Designing a minibinder for an RNA-binding S4 domain-containing protein

The target is an RNA-binding S4 domain-containing protein: MTPMQTDSSSCRLDVWLWRARFFKTRALSAKACESGHIRIERFGKVVRVEKPSTFIKPDDHLIFALGTRLLDIVVVDTGERRGPASEAQSLYRQAEPHRE

The starting binder is: DKELERNYRYGSKIKRIVEKGLSPYVSVQLLVKPNLIAIWVVYYGVPFYVFIIRPNKKTIAEGIDELIELLRKAGKYEAIKELEELKKEVLQ

All structures here are computed models, and the binding outcomes are predictions drawn from them, not measurements.

What happens with glutamine in place of the binder's Ala38, a second-strand residue that only grazes target Leu70? The result is a predicted loss. The variant has no reliable modelled placement on the target, perhaps because a longer, polar side chain fits poorly beside that leucine.

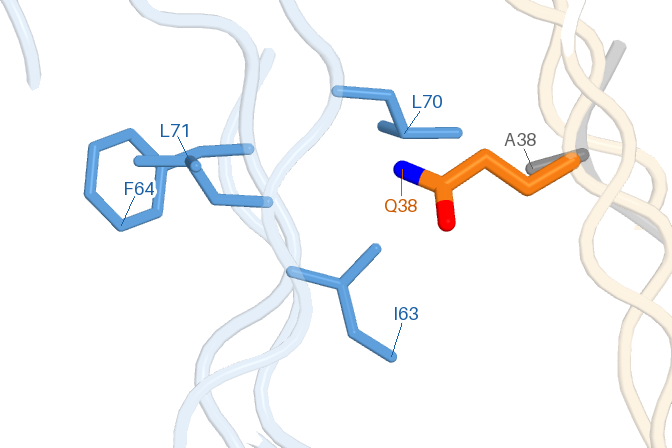
Glutamine (orange) in place of Ala38 (gray), overlaid on the earlier pose, with target Ile63, Phe64, Leu70 and Leu71 (blue). Only one of the repeated predictions is pictured each time, with dashes for its possible hydrogen bonds; the discussion ignores those that don't recur across predictions.

How does asparagine fare in place of the binder's Leu31, which rests against target Ile63 and Asp72 from the first strand? It brings a predicted loss, with the binder's position left uncertain. A short amide probably covers the nonpolar Ile63 less well than leucine does.

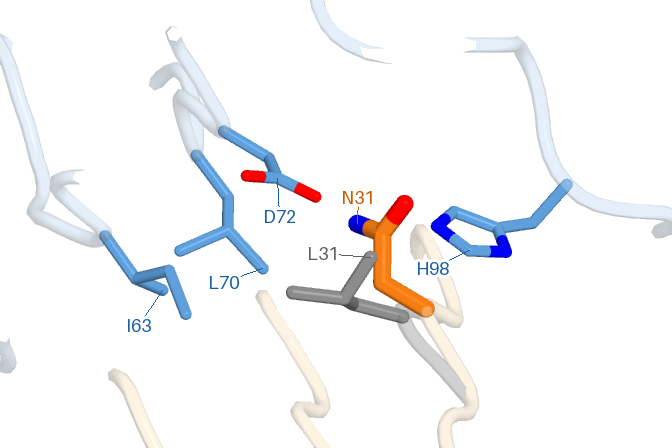
Asparagine in place of Leu31, overlaid on the earlier pose, with target Ile63, Leu70 and Asp72.

On the same strand, Lys33 lies against target Glu41 and Ile63 and forms salt bridges with Glu41 and Asp72. What does alanine do in its place? A loss is predicted, and no clear complex emerges. Alanine has neither the charge nor the reach to pair with those acids, which likely explains the result.

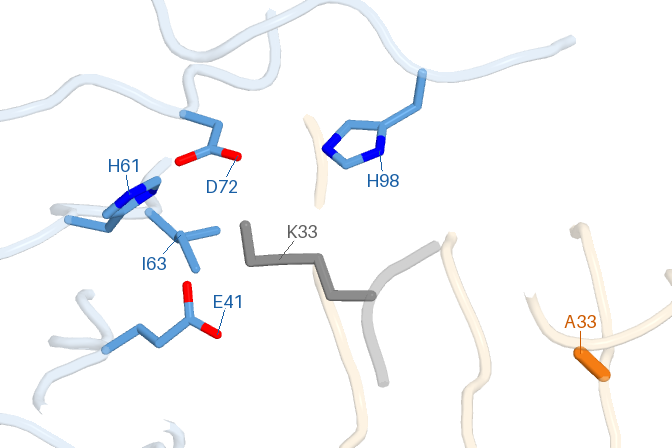
Alanine in place of Lys33, overlaid on the earlier pose, with target Glu41, Ile63 and Asp72.

What about glutamate in place of Lys33, between the same two target acids? This too is a predicted loss, without a dependable binding arrangement. Glutamate keeps much of lysine's length, but its negative charge would be expected to repel both partners.

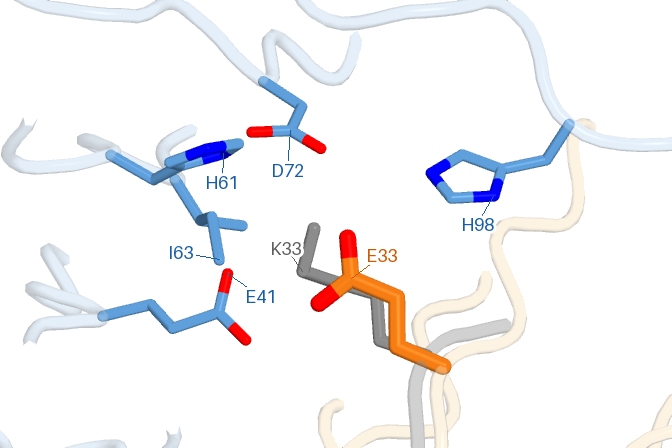
Glutamate in place of Lys33, overlaid on the earlier pose, with target Glu41, Ile63 and Asp72.

Lys15, in the binder's first helix, makes no lasting contact with the target. What follows from tyrosine in its place? The variant shows a predicted loss and cannot be placed with confidence. The contacts do not explain why.

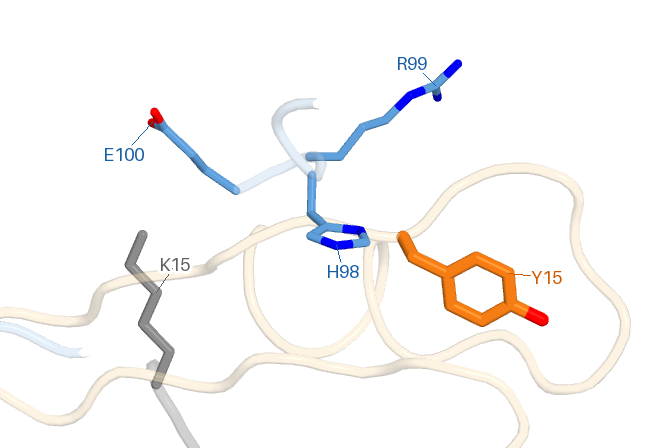
Tyrosine in place of Lys15, overlaid on the earlier pose, with target His98, Arg99 and Glu100.

How does the binder respond to phenylalanine in place of Lys33, which touches target Ile63 as well as the two acids? The prediction is a loss, with no settled pose. Small, acidic and aromatic replacements all fall short here, suggesting that the positive charge matters.

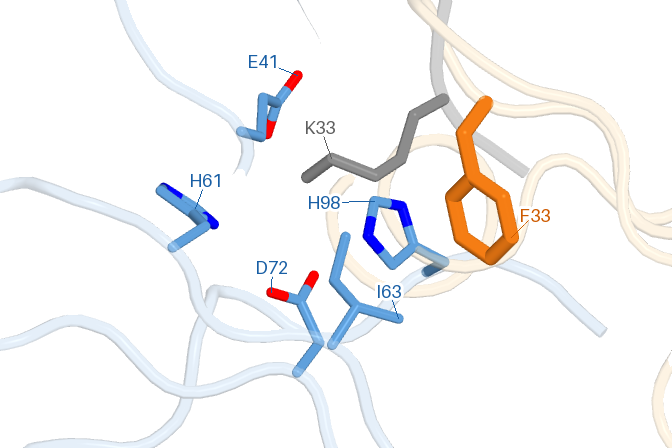
Phenylalanine in place of Lys33, overlaid on the earlier pose, with target Glu41, Ile63 and Asp72.

Ile53, on the binder's third strand, leans on target Val46. What happens with aspartate in its place? There is a large predicted gain, and this variant replaces the start as the best design so far. Asp53 forms a salt bridge with target Arg39, a charge pair that seems worth more than the old nonpolar contact. Elsewhere, binder Ser27 meets target Thr68, and binder Trp40 hydrogen-bonds to the backbone of target Gly67. Binder Gln29 trades its hydrogen bond to the Thr68 backbone for contact with target Leu70.

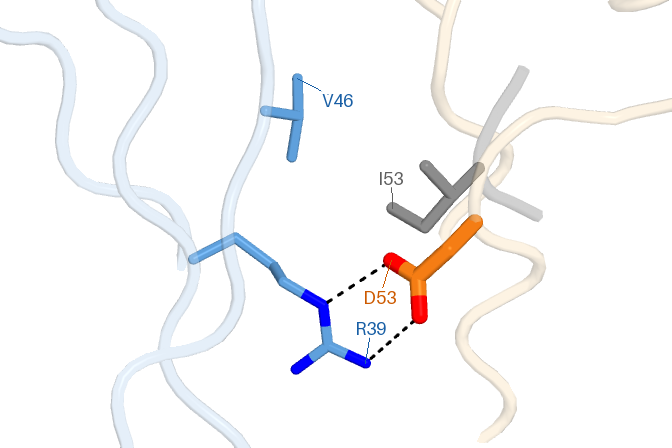
Aspartate in place of Ile53, with target Arg39 and Val46.

Binder Leu31 now touches target Ile63, Leu70 and Asp72. What does histidine do in its place? It causes a large predicted loss. His31 keeps Leu70 and Asp72 but misses Ile63, and the contacts just gained by binder Ser27, Gln29 and Trp40 disappear. A flat, polar ring probably matches this mostly nonpolar patch poorly.

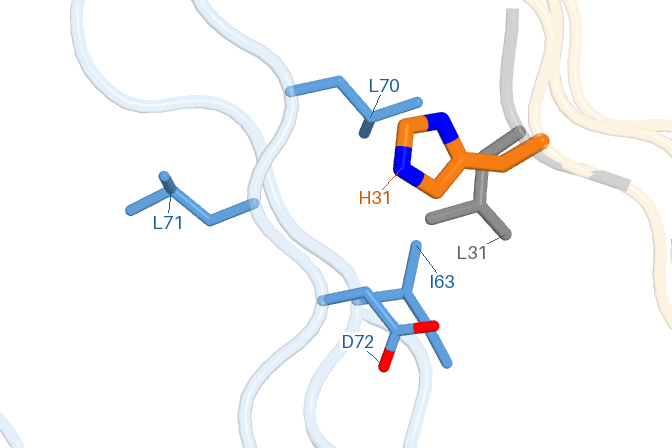
Histidine in place of Leu31, with target Ile63, Leu70 and Asp72.

Trp40, on the binder's second strand, covers target Ala65, Gly67, Thr68 and Leu70 and hydrogen-bonds to the Gly67 backbone. How does leucine fare in its place? A predicted gain makes this the best design so far. Leu40 gives up that bond and sits against target Thr68, Arg69 and Leu70. Binder Gln29 regains its bond to the Thr68 backbone, and binder Leu36 and Ala38 settle against target Arg39 and Leu70 respectively, though Ser27 loses its contact. The smaller side chain may let its neighbours approach more closely.

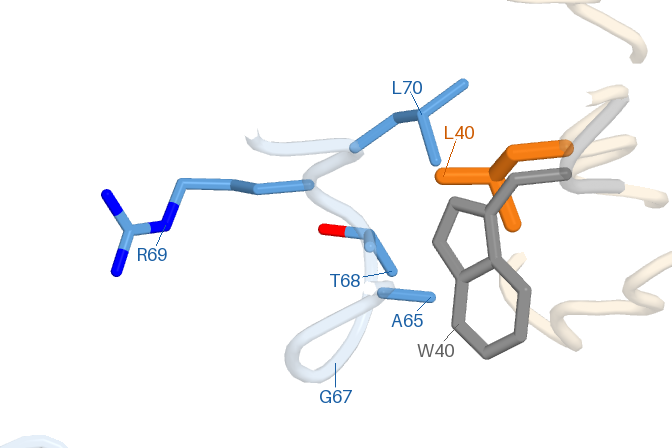
Leucine in place of Trp40, with target Ala65, Gly67, Thr68, Arg69 and Leu70.

With Leu40 and Asp53 carried forward, what comes of histidine in place of Leu31, which still meets target Ile63, Leu70 and Asp72? The answer is a predicted loss. His31 retains only Leu70. Histidine misses Ile63 in both settings, which supports the idea that this position needs a nonpolar side chain shaped like leucine.

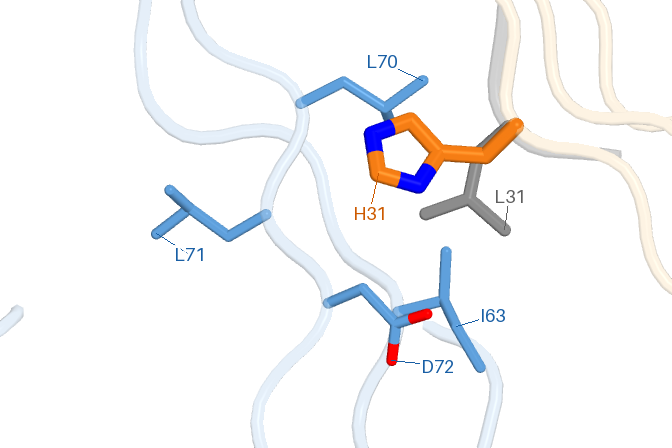
Histidine in place of Leu31, with target Ile63, Leu70, Leu71 and Asp72.

Asn35, in a binder loop, hydrogen-bonds to the backbone of target Gly44 and touches Val46. What is the effect of aspartate in its place? Predicted binding is about the same, so asparagine stays. Asp35 keeps the Val46 contact without the hydrogen bond, suggesting that this bond is dispensable.

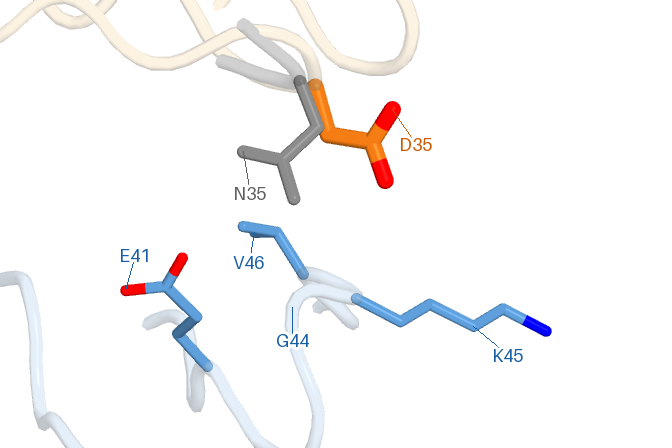
Aspartate in place of Asn35, with target Glu41, Gly44, Lys45 and Val46.

And valine in place of Asn35, beside the same target Gly44 and Val46? The predicted loss is large, and the model gives no trustworthy placement. Since aspartate manages without the hydrogen bond, a likelier cause is that valine, nonpolar and branched near the backbone, disfavours a loop shape that asparagine and aspartate both allow.

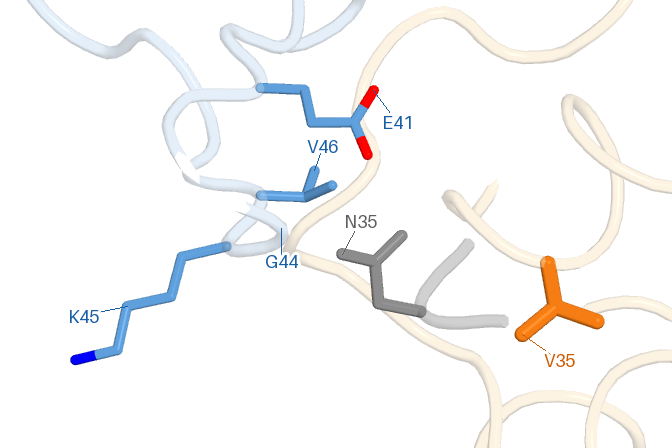
Valine in place of Asn35, overlaid on the earlier pose, with target Glu41, Gly44 and Val46.

Leu36, on the binder's second strand, nestles against target Arg39, Val46 and Ile63. What does glutamine do in its place? It gives a predicted loss. Gln36 only skims all three, and binder Lys33 no longer packs against target Glu41. Binder Lys33 and Arg54 gain hydrogen bonds to target His61 and the Val46 backbone respectively, and binder Asp53 closes on Arg39, but these apparently cannot make up for leucine's snug fit.

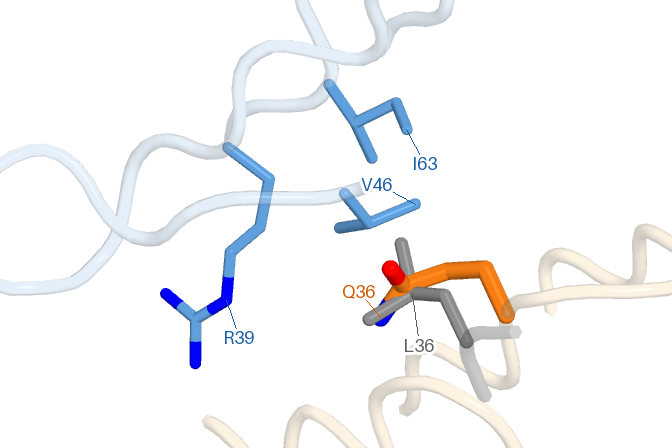
Glutamine in place of Leu36, with target Arg39, Val46 and Ile63.

Tyr49, on the binder's third strand, contacts target His37 and Ala65 and hydrogen-bonds to the Gly67 backbone. What happens with leucine in its place? The outcome is a predicted gain, and the substitution joins the best design so far. Leu49 touches only His37, but binder Leu40, Phe51 and Asp53 gain packing against target Ala65, Ile63 and Arg39 respectively. As at position 40, less bulk may help the surrounding residues seat themselves.

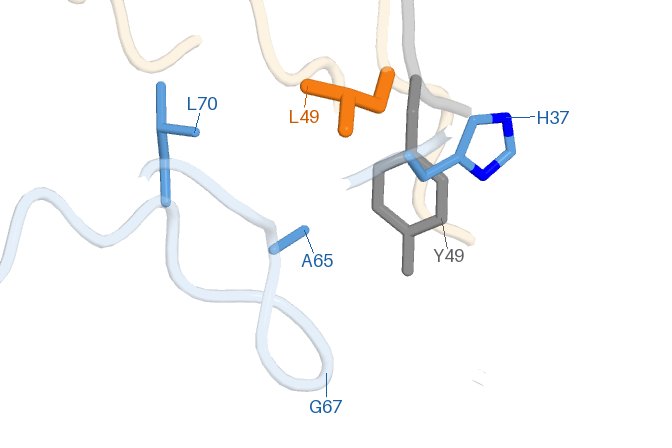
Leucine in place of Tyr49, with target His37, Ala65, Gly67 and Leu70.

What about tryptophan in place of that Leu49, whose partner is target His37? A large loss is predicted. Trp49 leaves His37 for target Phe64, Ala65 and Leu70, while binder Phe51 loses target Ile63. The big ring probably disturbs neighbouring packing, consistent with leucine also outdoing tyrosine here.

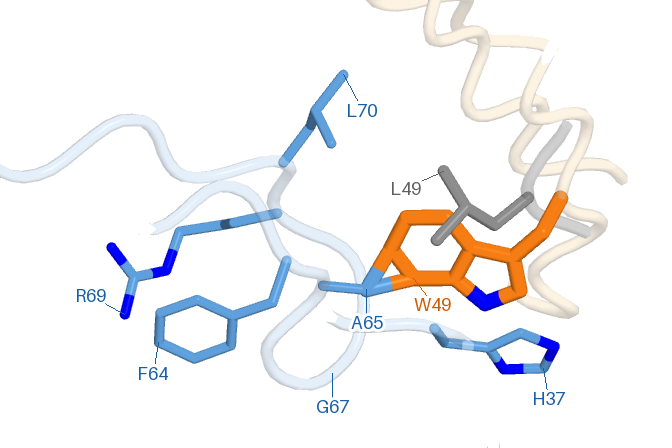
Tryptophan in place of Leu49, with target His37, Phe64, Ala65 and Leu70.

Val42, on the binder's second strand, rests on target Thr68. How does threonine fare in its place? The prediction is essentially unchanged, and valine is kept. Thr42 holds the same contact, probably because the two side chains are similar in shape, although binder Asn35 slips away from target Val46.

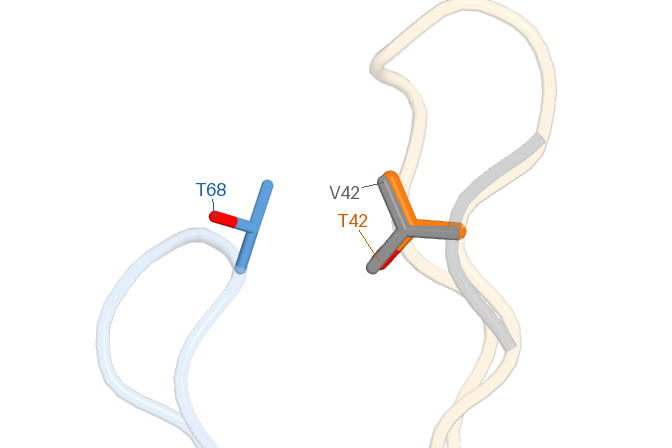
Threonine in place of Val42, with target Thr68.

The best design overall has leucine in place of Trp40, leucine in place of Tyr49 and aspartate in place of Ile53. It shows a large predicted gain over the start, with a confidently modelled interface.

Its sequence is: DKELERNYRYGSKIKRIVEKGLSPYVSVQLLVKPNLIAILVVYYGVPFLVFIDRPNKKTIAEGIDELIELLRKAGKYEAIKELEELKKEVLQ

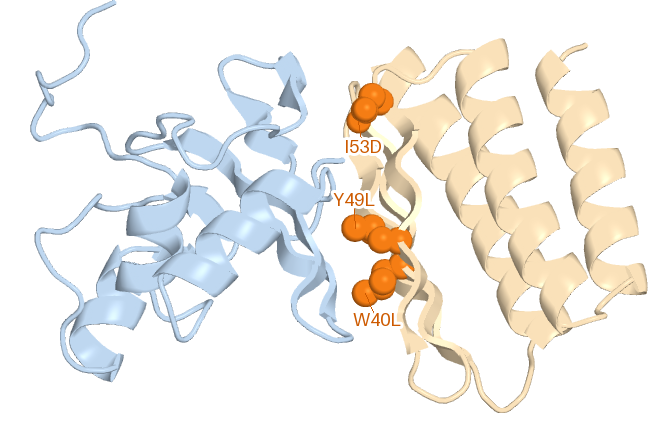
The whole final complex, with the target pale blue, the binder pale orange and the side chains that differ from the start as orange spheres.

Against this target, the predictions favor binder strands that present a nonpolar centre flanked by complementary charges. Binder Leu31, Leu36, Ala38, Leu40 and Phe51 cover the patch formed by target Val46, Ile63, Ala65 and Leu70. Positive Lys33 on the binder pairs with target Glu41 and Asp72, and negative Asp53 pairs with target Arg39. Binder Gln29 adds hydrogen bonds to the target backbone at Thr68 and Leu70.

Within the binder, the models prefer leucine to the aromatic residues tried at 40 and 49, even at the cost of a hydrogen bond. They accept asparagine or aspartate at 35, and valine or threonine at 42. They argue against polar replacements at 31 and 36, glutamine at 38, valine at 35, tyrosine at 15, and giving up the positive charge at 33.